Student: What surface does this binder cover on its target, a TcmI family type II polyketide cyclase from Streptomyces?

Target: MEYQALMIRTIDPRHMDDVARIFAEHDRTTDLPRRIGVRRRELFEFHGLYLHLVESDVPFMDRLLEARKDPQFIEVDRKLDAFLRPYRDDTPTMAESRARSFYTWTG

Starting binder, an 86-residue minibinder: SEEAAVAAEEAAVDIIDVLDAVAKDLSPKRRRSGERFLNRVIREQGVSDEHVRRLKAIFDRVVRNSELSDDDRAAIRRILAENAAQ

Predicted starting complex, target first:
Amino acid sequence: MEYQALMIRTIDPRHMDDVARIFAEHDRTTDLPRRIGVRRRELFEFHGLYLHLVESDVPFMDRLLEARKDPQFIEVDRKLDAFLRPYRDDTPTMAESRARSFYTWTG
Amino acid sequence: SEEAAVAAEEAAVDIIDVLDAVAKDLSPKRRRSGERFLNRVIREQGVSDEHVRRLKAIFDRVVRNSELSDDDRAAIRRILAENAAQ
């Protein structure tokens, strides 16, 4: 997909199933990801790093920012805060946790 | 170009996100990290001196008033779009 965002946080690996359940419930029971334009979500863990990839066919960052006001977003974010921490203590926002893309190749 | 316009919009969204957080937490640590983030985006987007002054004025107003207004949000989007079109 043409548009991507990759967010980096930390996780104790023992909590991977808890985080997966939170997203599975959110993604199954709400239409919020579809309303933002998110078509695909993948979660990765690597030595305590939490990597959250979202993908879309359209630019979606404006709708993602607006979604922070949505009760469904606030609820899922609150649940995740029990298990996830910022990568650094000065990166608490989504923008500050978002990885910078610096090379793309399409075959 | 379309790629530049998309990058400018994403940068504006990022700045808005961080400045909203600064408005809600005016601690010296949050203000320093917010300013550092703003300076990083300025560098990455090649923001002209005129547009830098306008962005810094918004940052200063946010700190002074503890608020990121709808007018500030619109101004940030406009500044980055104008810079990308130059």

Tutor: It covers a helical patch around target M61, L65 and R68, and the stretch from D89 to R100. Binder helices 1 and 2 make most of the contacts. All structures here, and all verdicts on binding, are computed rather than measured. Each swap alters the binder's best design so far, called the template.

Student: Is E10K likely to gain or lose affinity?

Tutor: Likely to lose it. Binder E10, in helix 1, rests against target M61, and the lysine design has no reliable pose. Positive charge may be unwelcome near target R98.

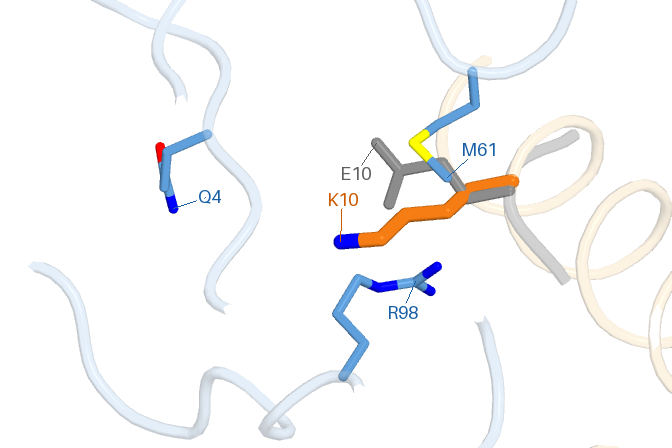
E10K near target Q4, M61 and R98, with the old side chain gray, the new one orange and target residues blue. The close-ups each come from a single predicted structure, whose polar contacts are dashed; the text goes by what most predictions agree on, which may be fewer bonds.

Student: Does S33D+F37L hold on as well as the template?

Tutor: No, it is predicted to hold far less well, with no dependable placement. In binder helix 2, S33 grazes target D90 and E96, while F37 covers A95 and E96. Adding an acid beside acids or losing the ring could be responsible.

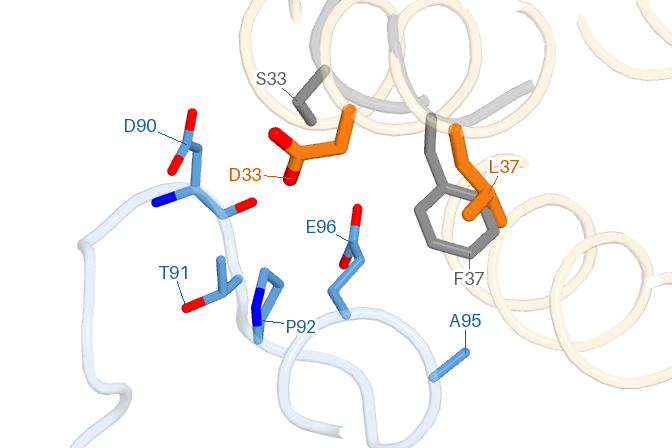
S33D+F37L laid onto the template's pose, near target D90, A95 and E96.

Student: Is E2F+D17M a favourable change?

Tutor: Yes, predicted favourable, and it becomes the template. Binder position 2 only brushes target Y3 either way. In helix 1, D17 gives up a salt bridge to target R68 and hydrogen bonds to the M94 and A95 backbone; methionine instead lies against L65, R68, T93, M94 and A95. Nonpolar packing plausibly helps, though neither swap is tested alone.

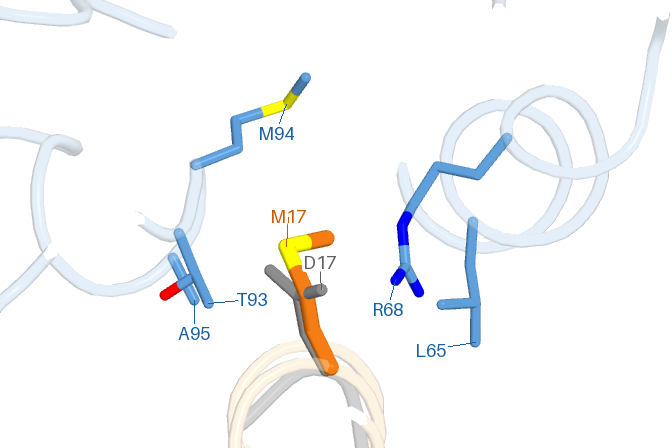
D17M among target L65, R68, T93, M94 and A95.

Student: Would D14E bind better or worse?

Tutor: Far worse, by prediction. Binder D14, in helix 1, touches target A95 and pairs with R98. Glutamate keeps the charge, yet no trustworthy pose emerges, so the contacts leave this unexplained.

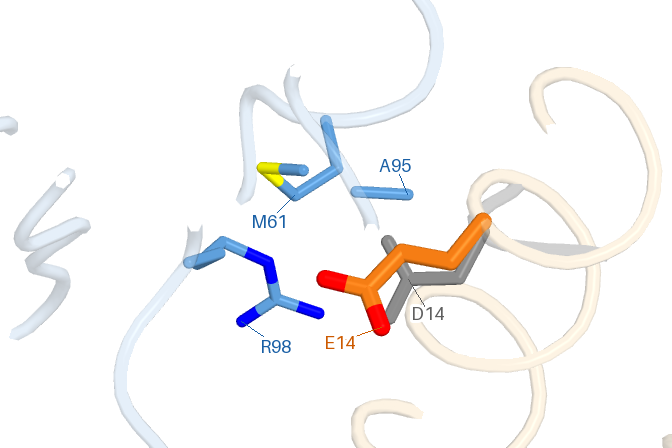
D14E laid onto the template's pose, near target M61, A95 and R98.

Student: How does R30K fare?

Tutor: It is predicted to fare far worse, with its placement uncertain. Binder R30, in helix 2, forms a salt bridge with target E96. Lysine may lack the reach and broad hydrogen-bonding tip that arginine offers.

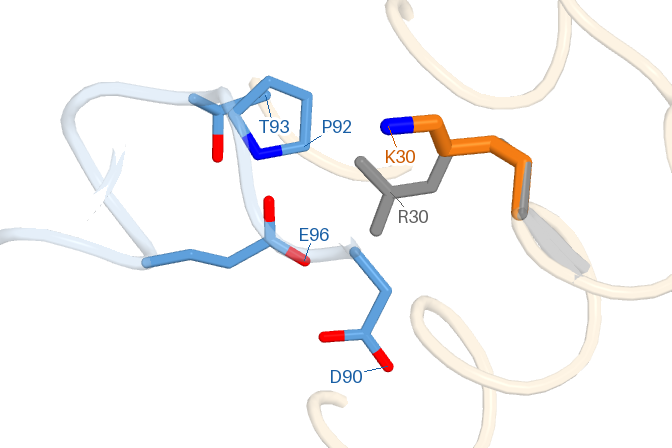
R30K laid onto the template's pose, near target D90, P92 and E96.

Student: Would R77K strengthen the grip?

Tutor: Yes, in the model, and it joins the template. Either residue bridges from binder helix 4 to target D62. Binder M17 loses touch with target T93, while binder R36 escapes a like-charge encounter with target R88. That relief might help, but the cause is unclear.

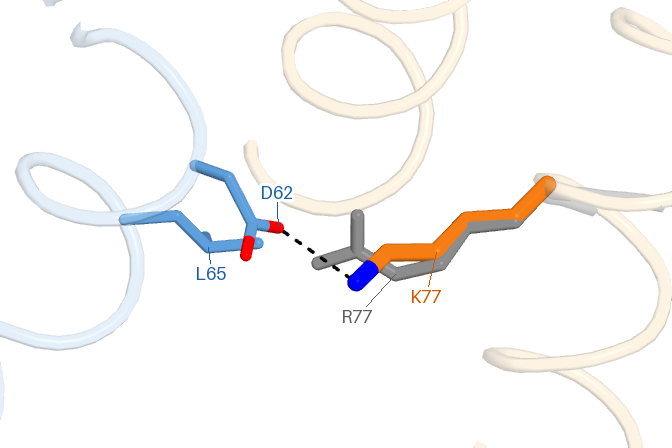
R77K beside target D62 and L65.

Student: Should R30Q+F37N gain or lose affinity?

Tutor: It is expected to lose a great deal, and finds no convincing pose. The binder gives up both the charge that pairs with target E96 and the ring over A95. Either loss could matter.

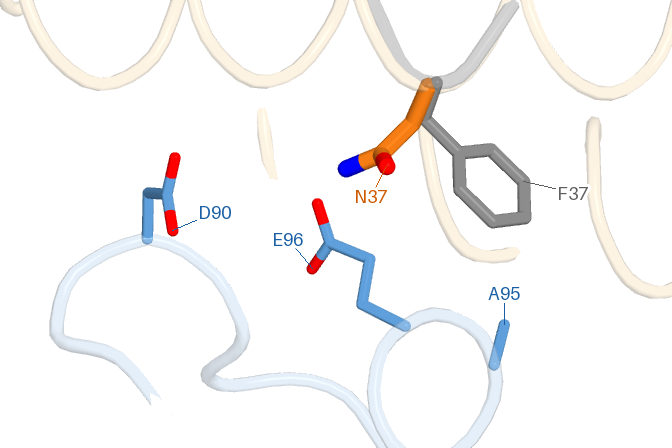
F37N laid onto the template's pose, near target D90, A95 and E96.

Student: Does D20E hold on as well as before?

Tutor: Yes, and even better by prediction, so it is carried forward. Both acids bridge from binder helix 1 to target R68, and the longer one may reach more comfortably. The gain comes despite binder R73 nearing that same arginine and binder V13 leaving target D62.

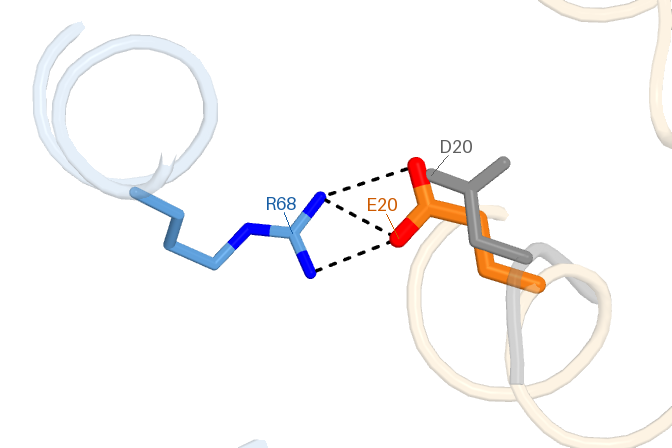
D20E beside target R68.

Student: Is E44Q+I79T favourable?

Tutor: It is predicted neutral, so the template stays. Glutamine in binder helix 2 still leans on target R100 but loses the salt bridge. Binder position 79, in helix 4, makes no lasting target contact.

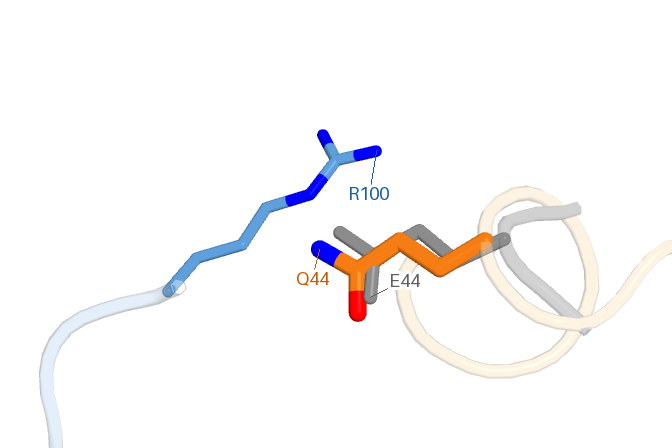
E44Q beside target R100.

Student: Would E44Q alone bind better or worse?

Tutor: Neither; the prediction is about the same. Again contact with target R100 survives without the charge pair, suggesting that this bridge adds little.

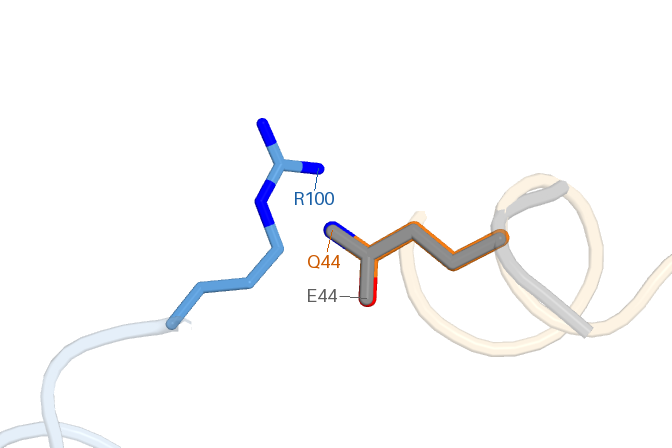
E44Q on its own, beside target R100.

Student: How does M17E compare with the template?

Tutor: It fares far worse in the prediction. Glutamate still touches target L65 and R68 and recovers the backbone hydrogen bonds to M94 and A95, but forms no salt bridge. Burying a charge here probably costs more than those bonds repay.

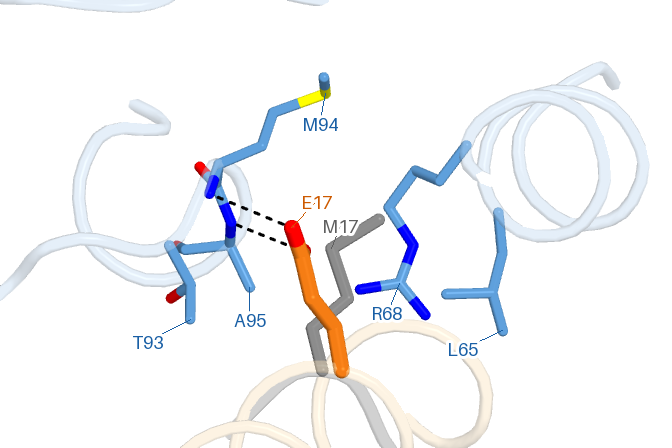
M17E among target L65, R68, T93, M94 and A95.

Student: Would D14E+F37L strengthen the grip?

Tutor: No, the computed grip is far weaker. Binder E14 keeps target A95 and R98, while L37 touches A95 but loses E96. The missing ring is a suspect, but D14E alone has already done badly.

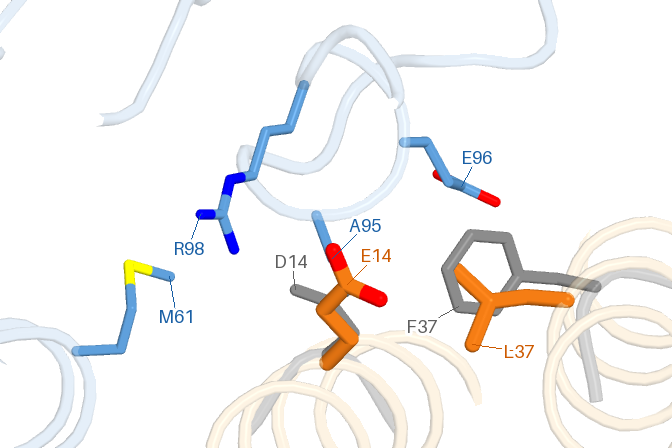
D14E+F37L near target M61, A95, E96 and R98.

Student: Is F2E+E10D+E44Q likely to gain or lose affinity?

Tutor: Likely to lose heavily, with no reliable pose. In the template, binder F2 skims target Y3 and P59, E10 meets M61, and E44 pairs with R100. Since E44Q alone is neutral, suspicion falls on the other swaps or the combination.

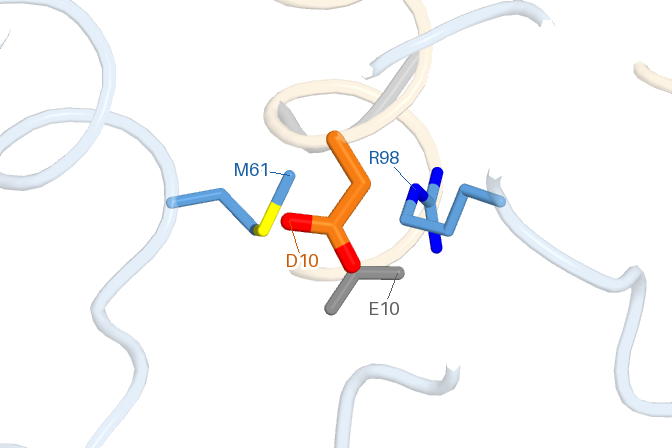
E10D laid onto the template's pose, near target M61 and R98.

Student: Does E10M hold on as well as the template?

Tutor: No, it is modelled as holding less well. Methionine touches target M61 and R98, and binder F2 settles against target Y3, but binder V6 loses target P59. Together with E10K, this suggests that an acid suits the spot near R98.

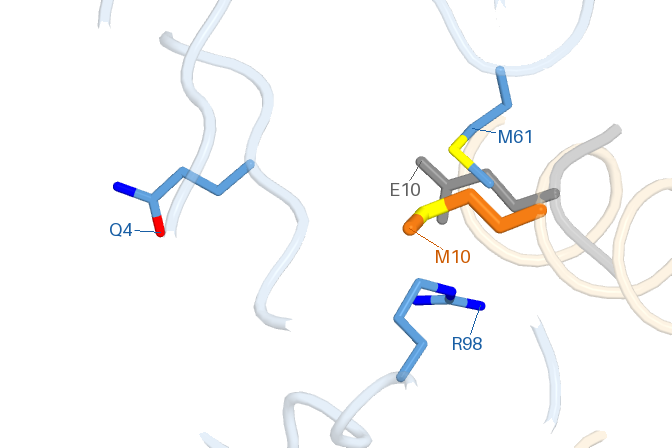
E10M near target Q4, M61 and R98.

Student: Is D14E+A21S+S33A favourable?

Tutor: Yes, predicted favourable, and all three enter the template. Binder E14 keeps target A95 and R98, S21 in helix 1 grazes P92 and T93, and A33 grazes D90 and E96. Elsewhere, binder E10 gains a salt bridge to target R98, binder V13 regains target D62, and binder R30 meets target P92. Given its earlier results, D14E seems to depend on its companions, but no single swap can take the credit.

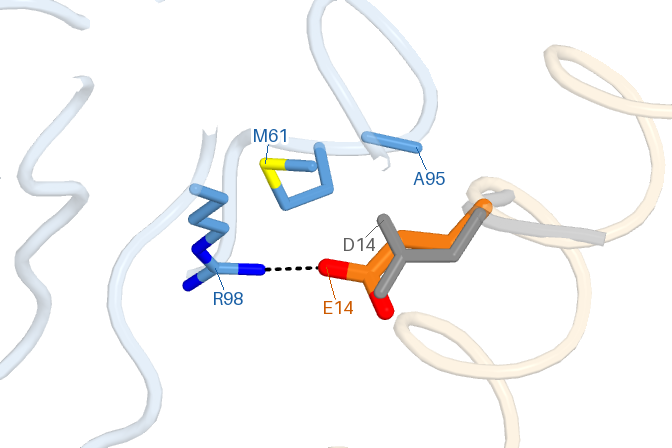
D14E near target M61, A95 and R98.

Student: Would E44Q+S48K bind better or worse?

Tutor: About the same, by prediction, and it is not kept. Q44 again trades the bridge to target R100 for simple contact, and binder R40 is no longer close to that like charge. Position 48, in a binder loop, has no consistent target contact.

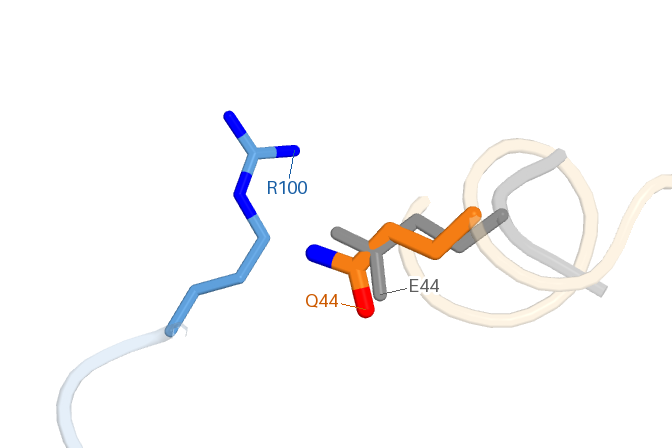
E44Q next to target R100.

Student: How does E10D fare?

Tutor: About equally in the prediction, so the template stands. Aspartate preserves the contact with target M61 and the bridge to R98, so charge seems to matter more than length here.

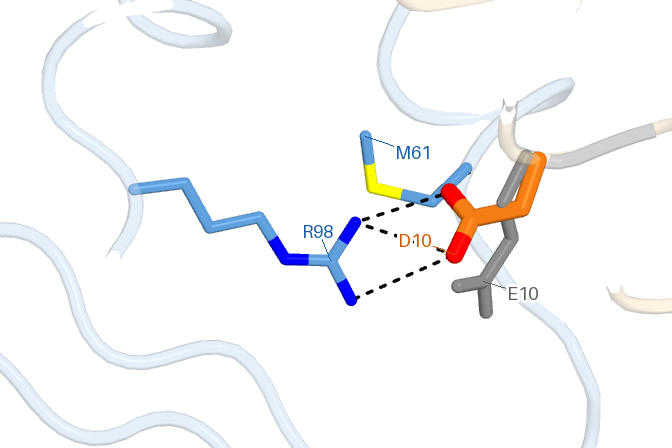
E10D near target M61 and R98.

Student: Which design is best overall?

Tutor: The one carrying E2F+D14E+D17M+D20E+A21S+S33A+R77K. It is predicted to bind far better than the start, with a confidently modelled interface.

Final binder: SFEAAVAAEEAAVEIIMVLESVAKDLSPKRRRAGERFLNRVIREQGVSDEHVRRLKAIFDRVVRNSELSDDDRAAIKRILAENAAQ

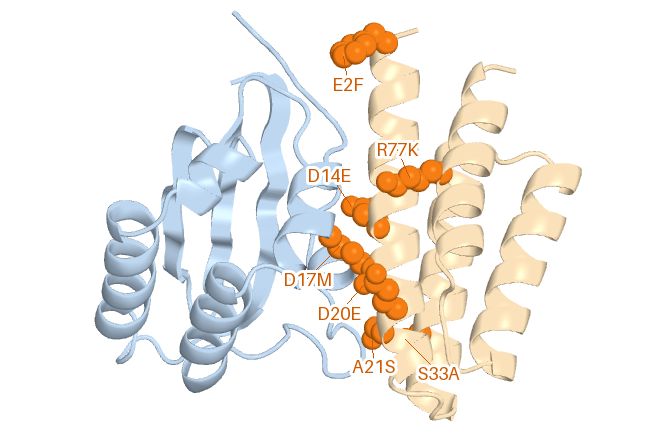
The final complex, with the target pale blue, the binder pale orange and side chains that differ from the start as orange spheres.

Student: What does this target want from a binder?

Tutor: The predictions favour a nonpolar centre ringed by complementary charges. Binder V13, I16 and M17 cover target L65, with methionine clearly preferred to glutamate at 17. Binder F37 covers target A95 and E96; every design replacing it does far worse, although always alongside another swap.

Around that centre, they favour binder acids at 10 and 14 for target R98, glutamate at 20 for target R68, arginine at 30 for target E96, and lysine at 77 for target D62. Binder position 44 tolerates losing its charge.

They argue against lysine or methionine at binder position 10, lysine at 30, and D14E without A21S+S33A. Even a swap that preserves charge needs checking in its own setting.